# Nanobody design against a Shewanella response regulator

The target was a response regulator from Shewanella, possibly a single domain of it.

Target sequence: MSKKILRIIIADKKHENRLCIEKQLNSLGYFRIITTASFAEASRLAQVENFQVGLVIIEESLIHTEHFNQLRTQSATPNILVYRTQMFTTWDQTLIGLPDIEALRTVMSNF

Starting nanobody, numbered sequentially along the chain: QVQLQESGGGLVQAGGSLRLSCAASGSISSIKYMGWYRQAPGKEREFVAGITNGSGTVYADSVKGRFTISRDNDTVYLQMNSLKPEDTAVYYCAASNLFLFGTDRFFDYWGQGTQVTVSS

Folding the sequences together gives this model.
């Protein structure tokens, strides 16, 4: 698919994280973005007939192994990026473990 | 199934260089991401570097500028320059049909590891 029409789902419990990743994808030219706080919602959206999702970006703590294996094995399986956030016990809790713009650029270079 | 075999580890003095190789064999067409991880004694396994099937690369901050990951067909390389005693660890190659960032979960395949020892 061309990058202009690629549909992307972002799944993370924290709105701040979803917004951060969305803004970075927007800067890379990707605007067809759905965000959710729920793995079940992300999985359901990725399986909707005639709604071709090209990429699911998901924070690993949301993942339920059983449902994740189902998502991975669908015949029209989207590409999946998994990331892990980790909160440090420091003054600044931001930006830990989120994919940065270069990581996203690297992944998006495959589309 | 995919098999991963690391090679190139060894003993080197601080400031020296080593080049690790990870040869992938088997049903490799589905692999989207390969990475290097390392584990020092008494520490958790940590991310070192990764490469996508599109040759995009990602590095841990602790190795940026010193390590370079590259790929030639089904073999992934890690060039390690300016080695420090803190780089001493067992280095593991891993592969996934997912794109992975900062996590060692959901890798489908792991190599057996190769020891890197950097003496002071």
């Amino acid at each position: 698919m061309s990058k202009k029409i690629l549909r992307i789902i972002i799944a993370d419990k924290k709105h701040e994280n979803r917004l951060c990743i969305e803004k970075q994808l927007n800067s890379l030219g990707y605007f067809r973005i759905i965000t959710t706080a729920s793995f079940a919602e992300a999985s359901r959206l990725a399986q909707v007939e005639n709604f071709q999702v090209g990429l699911v970006i998901i924070e690993e703590s949301l993942i339920h192994t059983e449902h994740f294996n189902q998502l991975r094995t669908q015949s029209a399986t989207p590409n999946i990026l998994v990331y892990r956030t980790q909160m440090f016990t420091t003054w600044d809790q931001t930006l830990i473990g989120l994919p940065d713009i270069e990581a996203l650029r690297t992944v998006m270079s495959n589309f | 199934q995919v098999q991963l075999q690391e090679s190139g580890g060894g003993l080197v003095q601080a400031g020296g260089s080593l080049r690790l190789s990870c040869a992938a064999s088997g049903s490799i067409s589905s692999i989207k991401y390969m990475g290097w991880y390392r584990q020092a004694p008494g520490k958790e396994r940590e991310f070192v570097a990764g490469i996508t099937n599109g040759s995009g690369t990602v590095y841990a901050d602790s190795v940026k500028g010193r390590f370079t990951i590259s790929r030639d067909n089904d073999t992934v390389y890690l060039q390690m320059n300016s080695l420090k005693p803190e780089d001493t660890a067992v280095y593991y190659c891993a592969a996934s049909n997912l794109f992975l960032f900062g996590t060692d979960r959901f890798f489908d395949y792991w190599g057996q590891g190769t020891q890197v020892t950097v003496s002071s």

All structures here are models, and every binding outcome is a prediction drawn from them rather than a measurement.

## Round 1: Asn97 to Glu, Thr103 to Glu

These two CDR3 changes weakened predicted binding relative to the starting design. Asn97 had hydrogen-bonded to target Arg72, which Glu97 only grazed. Glu103 gained a salt bridge to target Arg84 but replaced threonine's hydrogen bond to target Glu60 with a probably unfavorable meeting of negative charges.

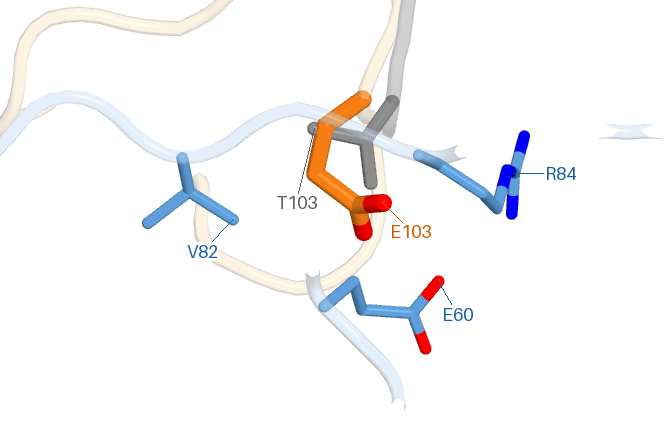
Thr103 to Glu near target Glu60, Val82 and Arg84, with the old side chain gray, the new one orange and the target's residues blue. Dashes in these pictures mark polar contacts in a single prediction; only those that persist from model to model count as bonds in the text.

## Round 2: Gly56 to Lys, Phe106 to Pro

This pair also came out behind the start in the prediction. In CDR3, Phe106 had rested on target Ile63, Phe68 and Val82, a hydrophobic patch that proline left. Lys56 in CDR2 found no steady partner. The nanobody shifted, losing CDR2's hydrogen bonds to target Thr106 and Asn110.

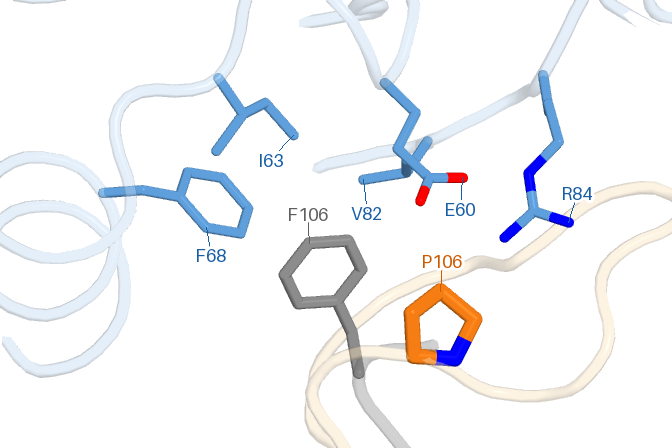
Phe106 to Pro near target Glu60, Ile63, Phe68, Val82 and Arg84.

## Round 3: Leu98 to Ile, Phe101 to Leu, Gly102 to Tyr

The modelled interface improved, and this CDR3 variant became the running best. Ile98 kept leucine's contacts with target Phe68, Arg72 and Ile80. Leu101 retained the backbone hydrogen bonds to target Val82 and Arg84, and its packing gained target Leu81 while losing target Leu98. Tyr102 traded glycine's backbone bond to target Arg84 for contact with target Gly97. Better nonpolar fit may explain the gain, though no single change could be credited.

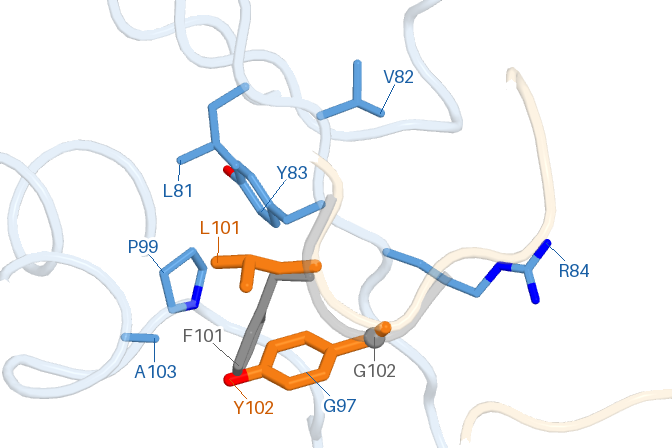
Phe101 to Leu and Gly102 to Tyr near target Leu81, Tyr83, Gly97 and Pro99.

## Round 4: Ile28 to Leu, Gly54 to Arg

A further predicted gain made this the running best. Position 28 in CDR1 had no steady target contact before or after. In CDR2, Arg54 lay against target Asn110, where glycine had made a backbone hydrogen bond. The benefit may have been indirect: binder Lys64 formed a salt bridge with target Asp100, while binder Phe99 and Leu101 reached target Phe111 and Val107, respectively.

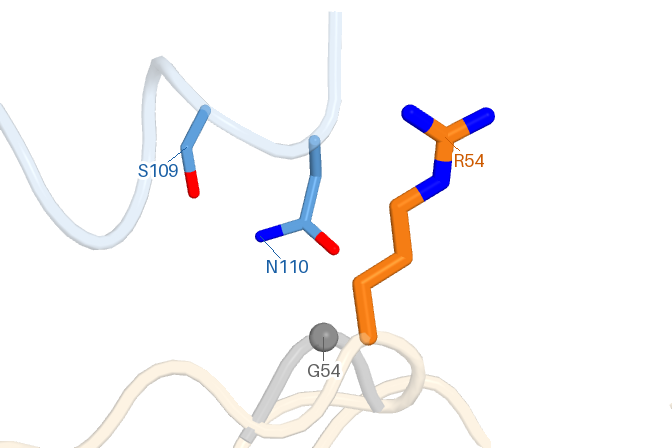
Gly54 to Arg near target Ser109 and Asn110.

## Round 5: Asn53 to Asp, Leu100 to Glu

By the model, this design was less likely to bind than the running best. Position 53 in CDR2 only brushed target Asn110 either way. Leu100 in CDR3 had packed against target Val82, a nonpolar surface that probably suited glutamate poorly. Binder Asp104 also lost its salt bridge to target Arg84.

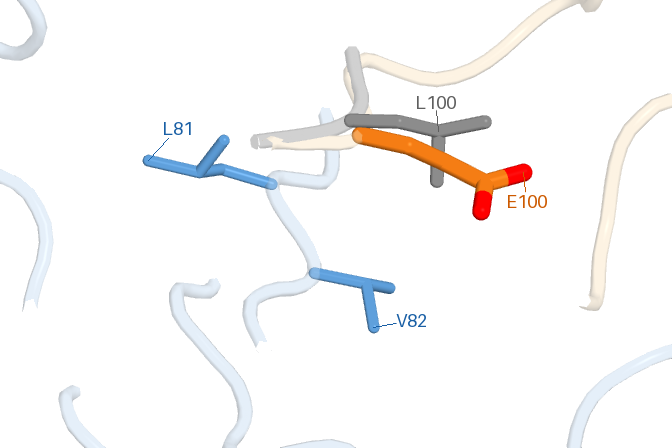
Leu100 to Glu near target Leu81 and Val82.

## Round 6: Lys32 to Asp, Phe99 to Tyr

Predicted binding was weaker. Asp32 in CDR1 gave up lysine's hydrogen bond to target Asn79. Tyr99 kept phenylalanine's backbone bonds and its packing on target Leu81, Val107, Asn110 and Phe111. The lost bond, or a hydroxyl in that largely nonpolar site, could have been responsible.

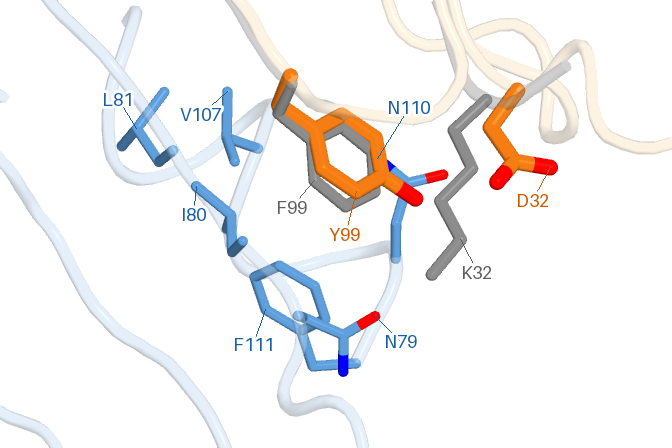
Phe99 to Tyr and Lys32 to Asp near target Asn79, Leu81, Val107 and Phe111.

## Round 7: Ile98 to Tyr, Phe99 to Leu

The result was a large predicted loss. Both CDR3 positions kept their partners, and Tyr98 added target Val82, so their contacts did not explain it. Elsewhere, binder Thr57 and Asn97 lost hydrogen bonds to target Thr106 and Arg72, perhaps because the altered shapes seated the nanobody differently.

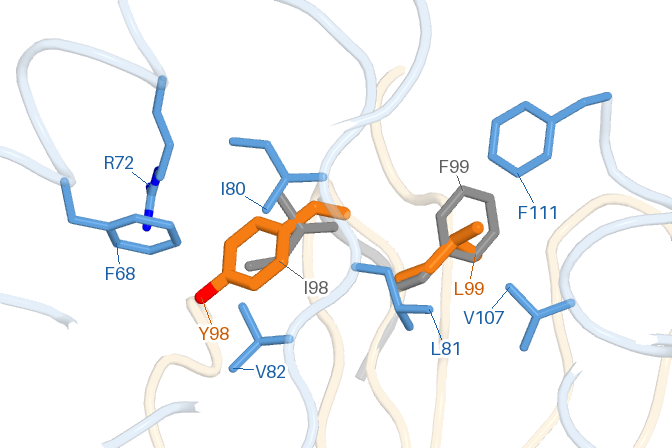
Phe99 to Leu and Ile98 to Tyr near target Phe68, Ile80, Leu81 and Phe111.

## Round 8: Arg54 to Ser, Asp104 to Tyr

This variant fell behind in the prediction. Ser54 hydrogen-bonded to target Asn110 in place of arginine's packing. In CDR3, neutral Tyr104 could not reproduce aspartate's salt bridge to target Arg84, although binder Glu44 picked one up. The Lys64 bridge and Leu101 contact gained by the binder in round 4 disappeared.

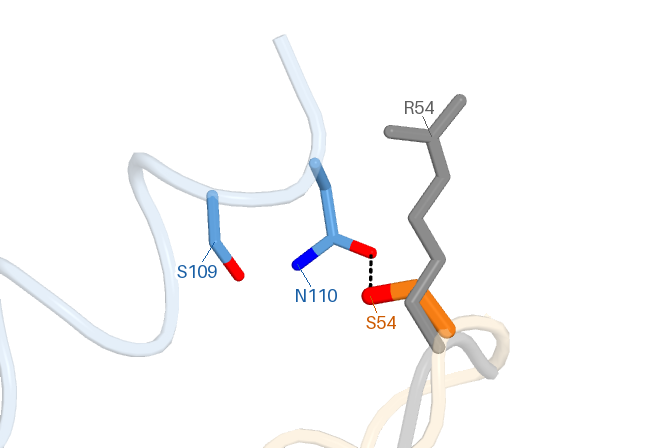
Arg54 to Ser near target Ser109 and Asn110.

## Round 9: Thr57 to Ile, Ile98 to Leu, Arg105 to Lys

The modelled interface deteriorated. Leu98 touched the same residues as isoleucine, making the other changes likelier causes. Ile57 in CDR2 lost the backbone hydrogen bond to target Thr106. In CDR3, Lys105 kept the positive charge but neither arginine's salt bridge to target Glu60 nor its packing there.

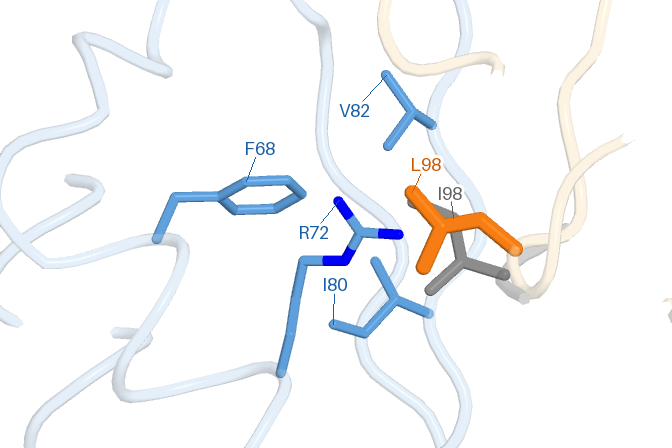
Ile98 to Leu near target Phe68, Arg72, Ile80 and Val82.

## Round 10: Phe99 to His, Phe106 to Trp

Predicted binding was far weaker. His99 kept the backbone bonds but lost contact with target Asn110, and its smaller, polar ring probably suited target Leu81, Val107 and Phe111 less well. Trp106 hydrogen-bonded to target Glu60 and reached Thr65 but left Val82. Binder Lys32 also lost its hydrogen bond.

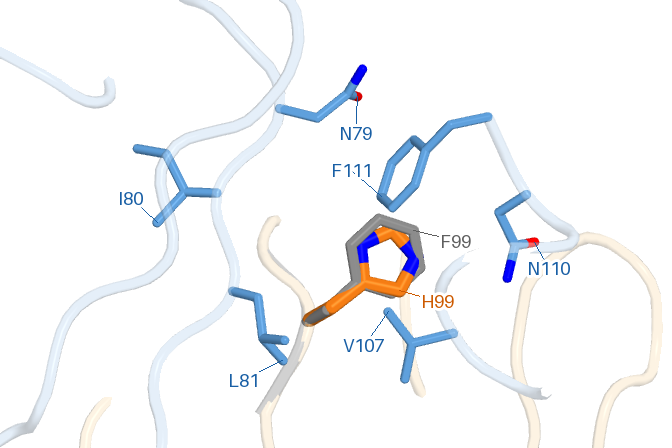
Phe99 to His near target Leu81, Val107, Asn110 and Phe111.

## Round 11: Ile98 to Asn, Arg105 to His, Phe106 to Tyr

These CDR3 changes came out far behind in the prediction. Polar Asn98 only skimmed target Phe68, Arg72 and Ile80, where isoleucine had packed. His105 replaced the salt bridge to target Glu60 with a hydrogen bond. Tyr106 kept phenylalanine's partners and added target Glu60, so the first two changes looked more costly.

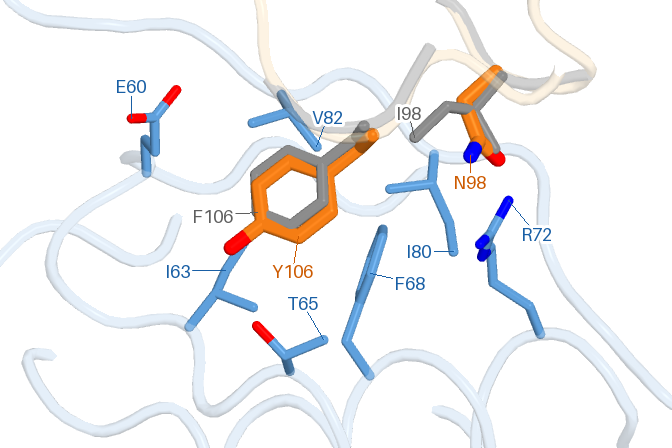
Phe106 to Tyr and Ile98 to Asn near target Glu60, Ile63, Phe68 and Ile80.

## Round 12: Gly56 to Asn, Asp108 to Tyr

The model made this design much less likely to bind and could not place it reliably. Gly56 had only brushed target Thr106, whereas Asp108 in CDR3 had formed a salt bridge with target Arg72. Removing that charge was a plausible cause, as was losing glycine's flexibility in CDR2.

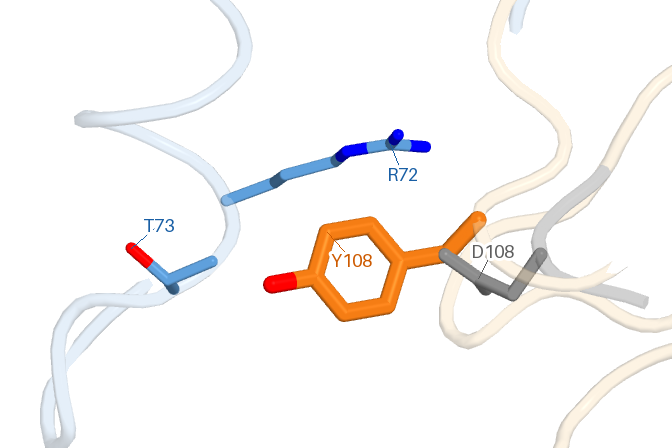
Asp108 to Tyr near target Arg72 and Thr73.

## Round 13: Leu100 to Tyr, Arg105 to Tyr

The two tyrosines brought a large predicted loss. Tyr100 still lay against target Val82, and Tyr105 against target Glu60, but arginine's salt bridge was gone, suggesting that packing alone was a poor substitute. Binder Phe106 also slipped off target Val82, and binder Thr57 lost its backbone bond.

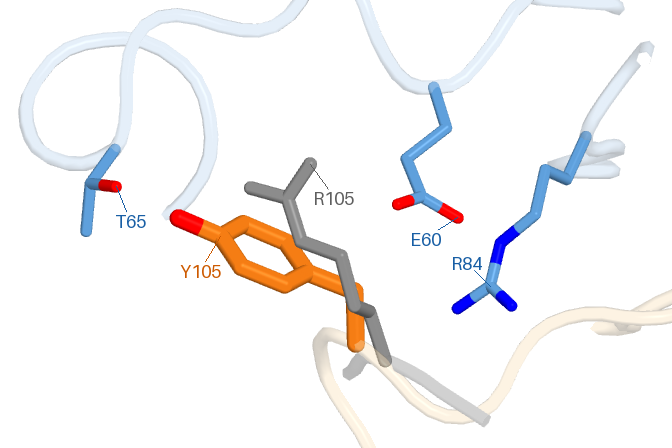
Arg105 to Tyr near target Glu60, Thr65 and Arg84.

## Round 14: Leu101 to Ile, Phe106 to Trp

Predicted binding weakened. Leu101 had touched target Leu81, Tyr83, Pro99, Ala103 and Val107. Ile101 kept the backbone bonds but packed only against Leu81, probably because branching near the backbone fitted this pocket poorly. Trp106 again left target Val82 and bonded to Glu60, while binder Arg105 lost its salt bridge.

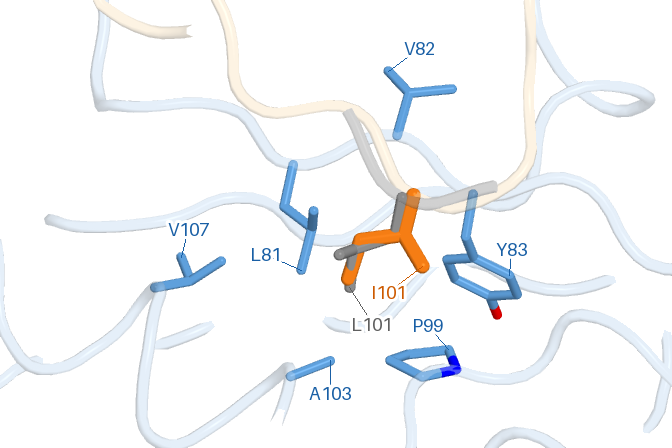
Leu101 to Ile near target Leu81, Tyr83, Pro99, Ala103 and Val107.

## Round 15: Tyr102 to Trp, Thr103 to Ile, Arg105 to Tyr

The modelled interface deteriorated sharply. Trp102 reached target Ile96 and Gly97 in place of tyrosine's contact with Pro99. Ile103 packed more widely but lost threonine's hydrogen bond to target Glu60, and Tyr105 removed the salt bridge to it. That acid was left without either polar partner, a likely cost, and binder Leu101 lost its backbone bond to target Arg84.

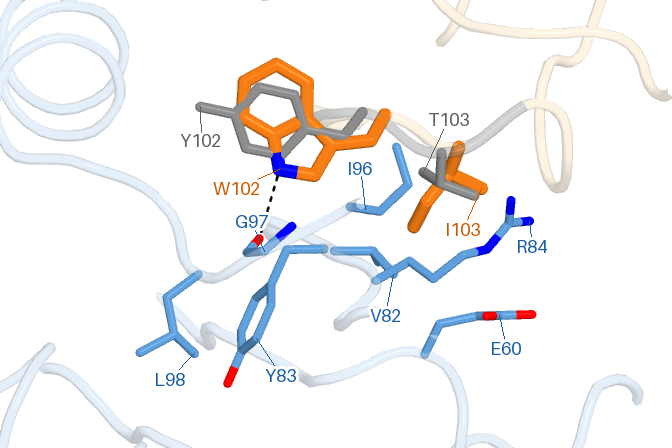
Tyr102 to Trp and Thr103 to Ile near target Glu60, Arg84, Ile96 and Gly97.

## Round 16: Ile98 to Val, Phe99 to Tyr, Asp104 to Glu

This combination gave a predicted loss. The shorter Val98 no longer reached target Phe68, while Tyr99 kept its site and added target Asn79. Glu104 lost the salt bridge to target Arg84 despite retaining the charge, suggesting that side-chain length mattered too.

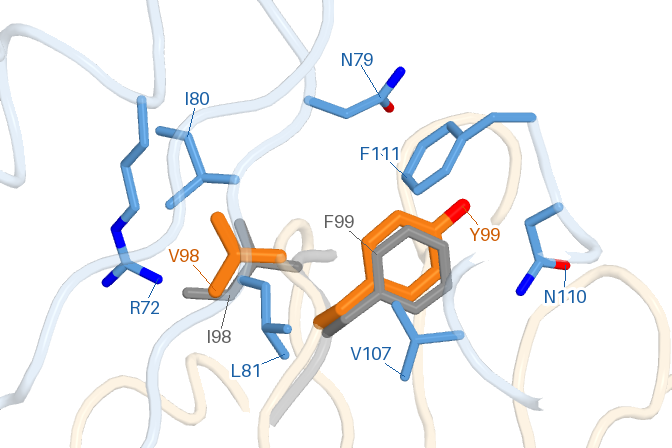
Phe99 to Tyr and Ile98 to Val near target Arg72, Ile80, Leu81 and Phe111.

## Round 17: Thr52 to Lys, Gly56 to Gln, Tyr102 to Gly

By the model, binding became far less likely. Lys52 in CDR2 exchanged threonine's hydrogen bond to target Asn110 for contact with target Leu95, and Gln56 found no partner. Gly102 regained its backbone bond to target Arg84 but left Pro99. The nanobody shifted and CDR2 lost its hold on the target helix bearing Thr106 and Asn110, probably the main cost.

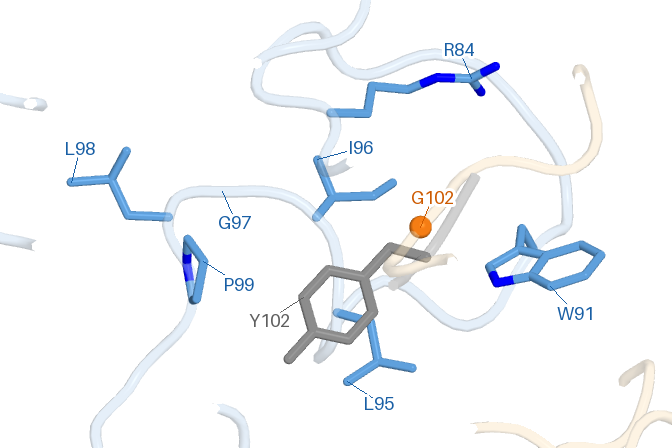
Tyr102 to Gly near target Arg84, Leu95, Gly97 and Pro99.

## Round 18: Leu100 to Arg, Leu101 to Pro, Phe106 to His

This design finished far behind in the prediction, with no dependable placement on the target. Three hydrophobic CDR3 residues that had covered target Val82 and its surroundings were replaced at once. Proline also lacks the backbone NH needed to continue Leu101's pairing with the target strand, which may have added to the damage.

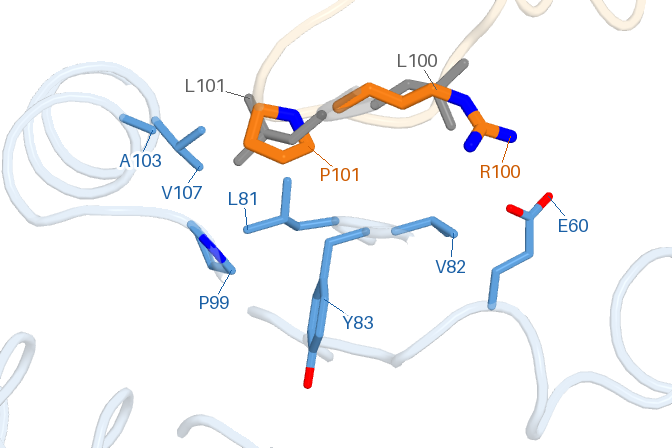
Leu101 to Pro and Leu100 to Arg near target Leu81, Val82, Tyr83 and Val107.

## Round 19: Ser96 to Ala, Phe107 to Pro

Predicted binding was stronger, and this became the running best. Ser96 had only grazed target Arg72, and neither Ala96, Phe107 nor Pro107 made steady contact. Binder Phe106 gained packing on target Glu60, while binder Asn97 and Leu100 lost their contacts. These differences did not clearly explain the gain; proline may have steadied CDR3 in a favorable shape.

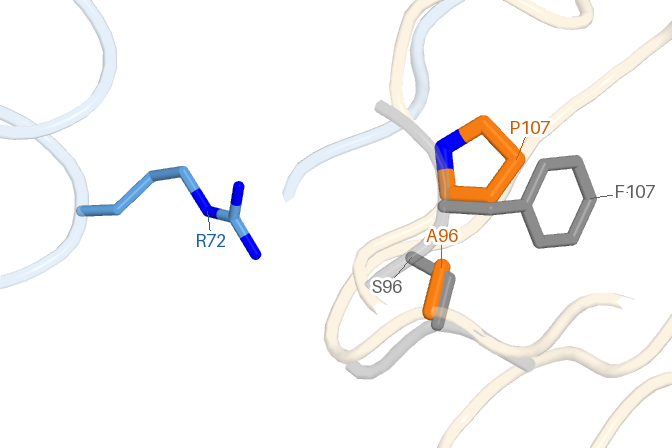
Ser96 to Ala and Phe107 to Pro near target Arg72.

## The final design

The best design overall carried the changes from rounds 3, 4 and 19. It came out far ahead of the start in the prediction, with a confidently modelled interface.

Final sequence: QVQLQESGGGLVQAGGSLRLSCAASGSLSSIKYMGWYRQAPGKEREFVAGITNRSGTVYADSVKGRFTISRDNDTVYLQMNSLKPEDTAVYYCAAANIFLLYTDRFPDYWGQGTQVTVSS

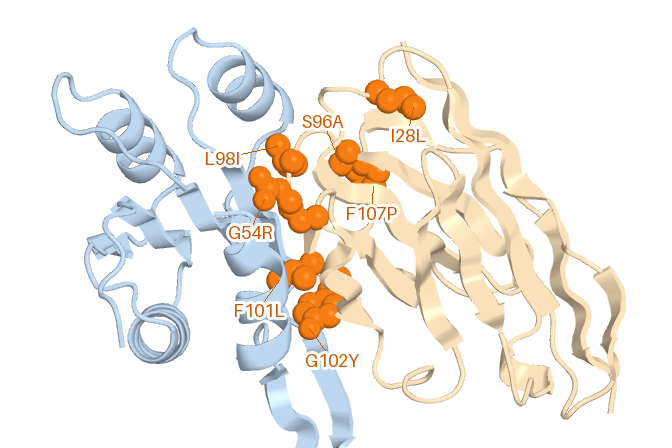
The whole final complex, with the target pale blue, the binder pale orange and side chains that differ from the start as orange spheres.

## What this target wants from a binder

The predictions favored a CDR3 paired with the target's strand, with binder positions 99 and 101 making backbone hydrogen bonds to target Ile80, Val82 and Arg84. Hydrophobic side chains flanked this pairing. On one side, binder Phe99 and Leu101 covered target Leu81 and Val107. On the other, binder Ile98 and Phe106 met target Phe68, with Ile80 and Ile63 alongside. Binder Tyr102 added contact with target Gln86 and Pro99.

Around this core, the model favored aspartates at binder positions 104 and 108, facing target Arg84 and Arg72. Target Glu60 was best served by binder Thr103 as a hydrogen-bond partner and Arg105 beside it, although that arginine only packed there in the final model. Binder Thr52, Arg54, Thr57 and Val58 held the target helix from Ala103 to Asn110, and binder Lys32 bonded to target Asn79.

Changes always came in groups, so single-position preferences remain inferences. On the binder, the predictions argued against polar or charged residues at 98 to 100, isoleucine at 101, proline at 101 or 106, an acid at 103, and replacing Gly56, Phe99 or Arg105. Even conservative swaps lost contacts, so they favored matching shape as well as charge, and left room for adjustment at positions off the interface, such as 96 and 107.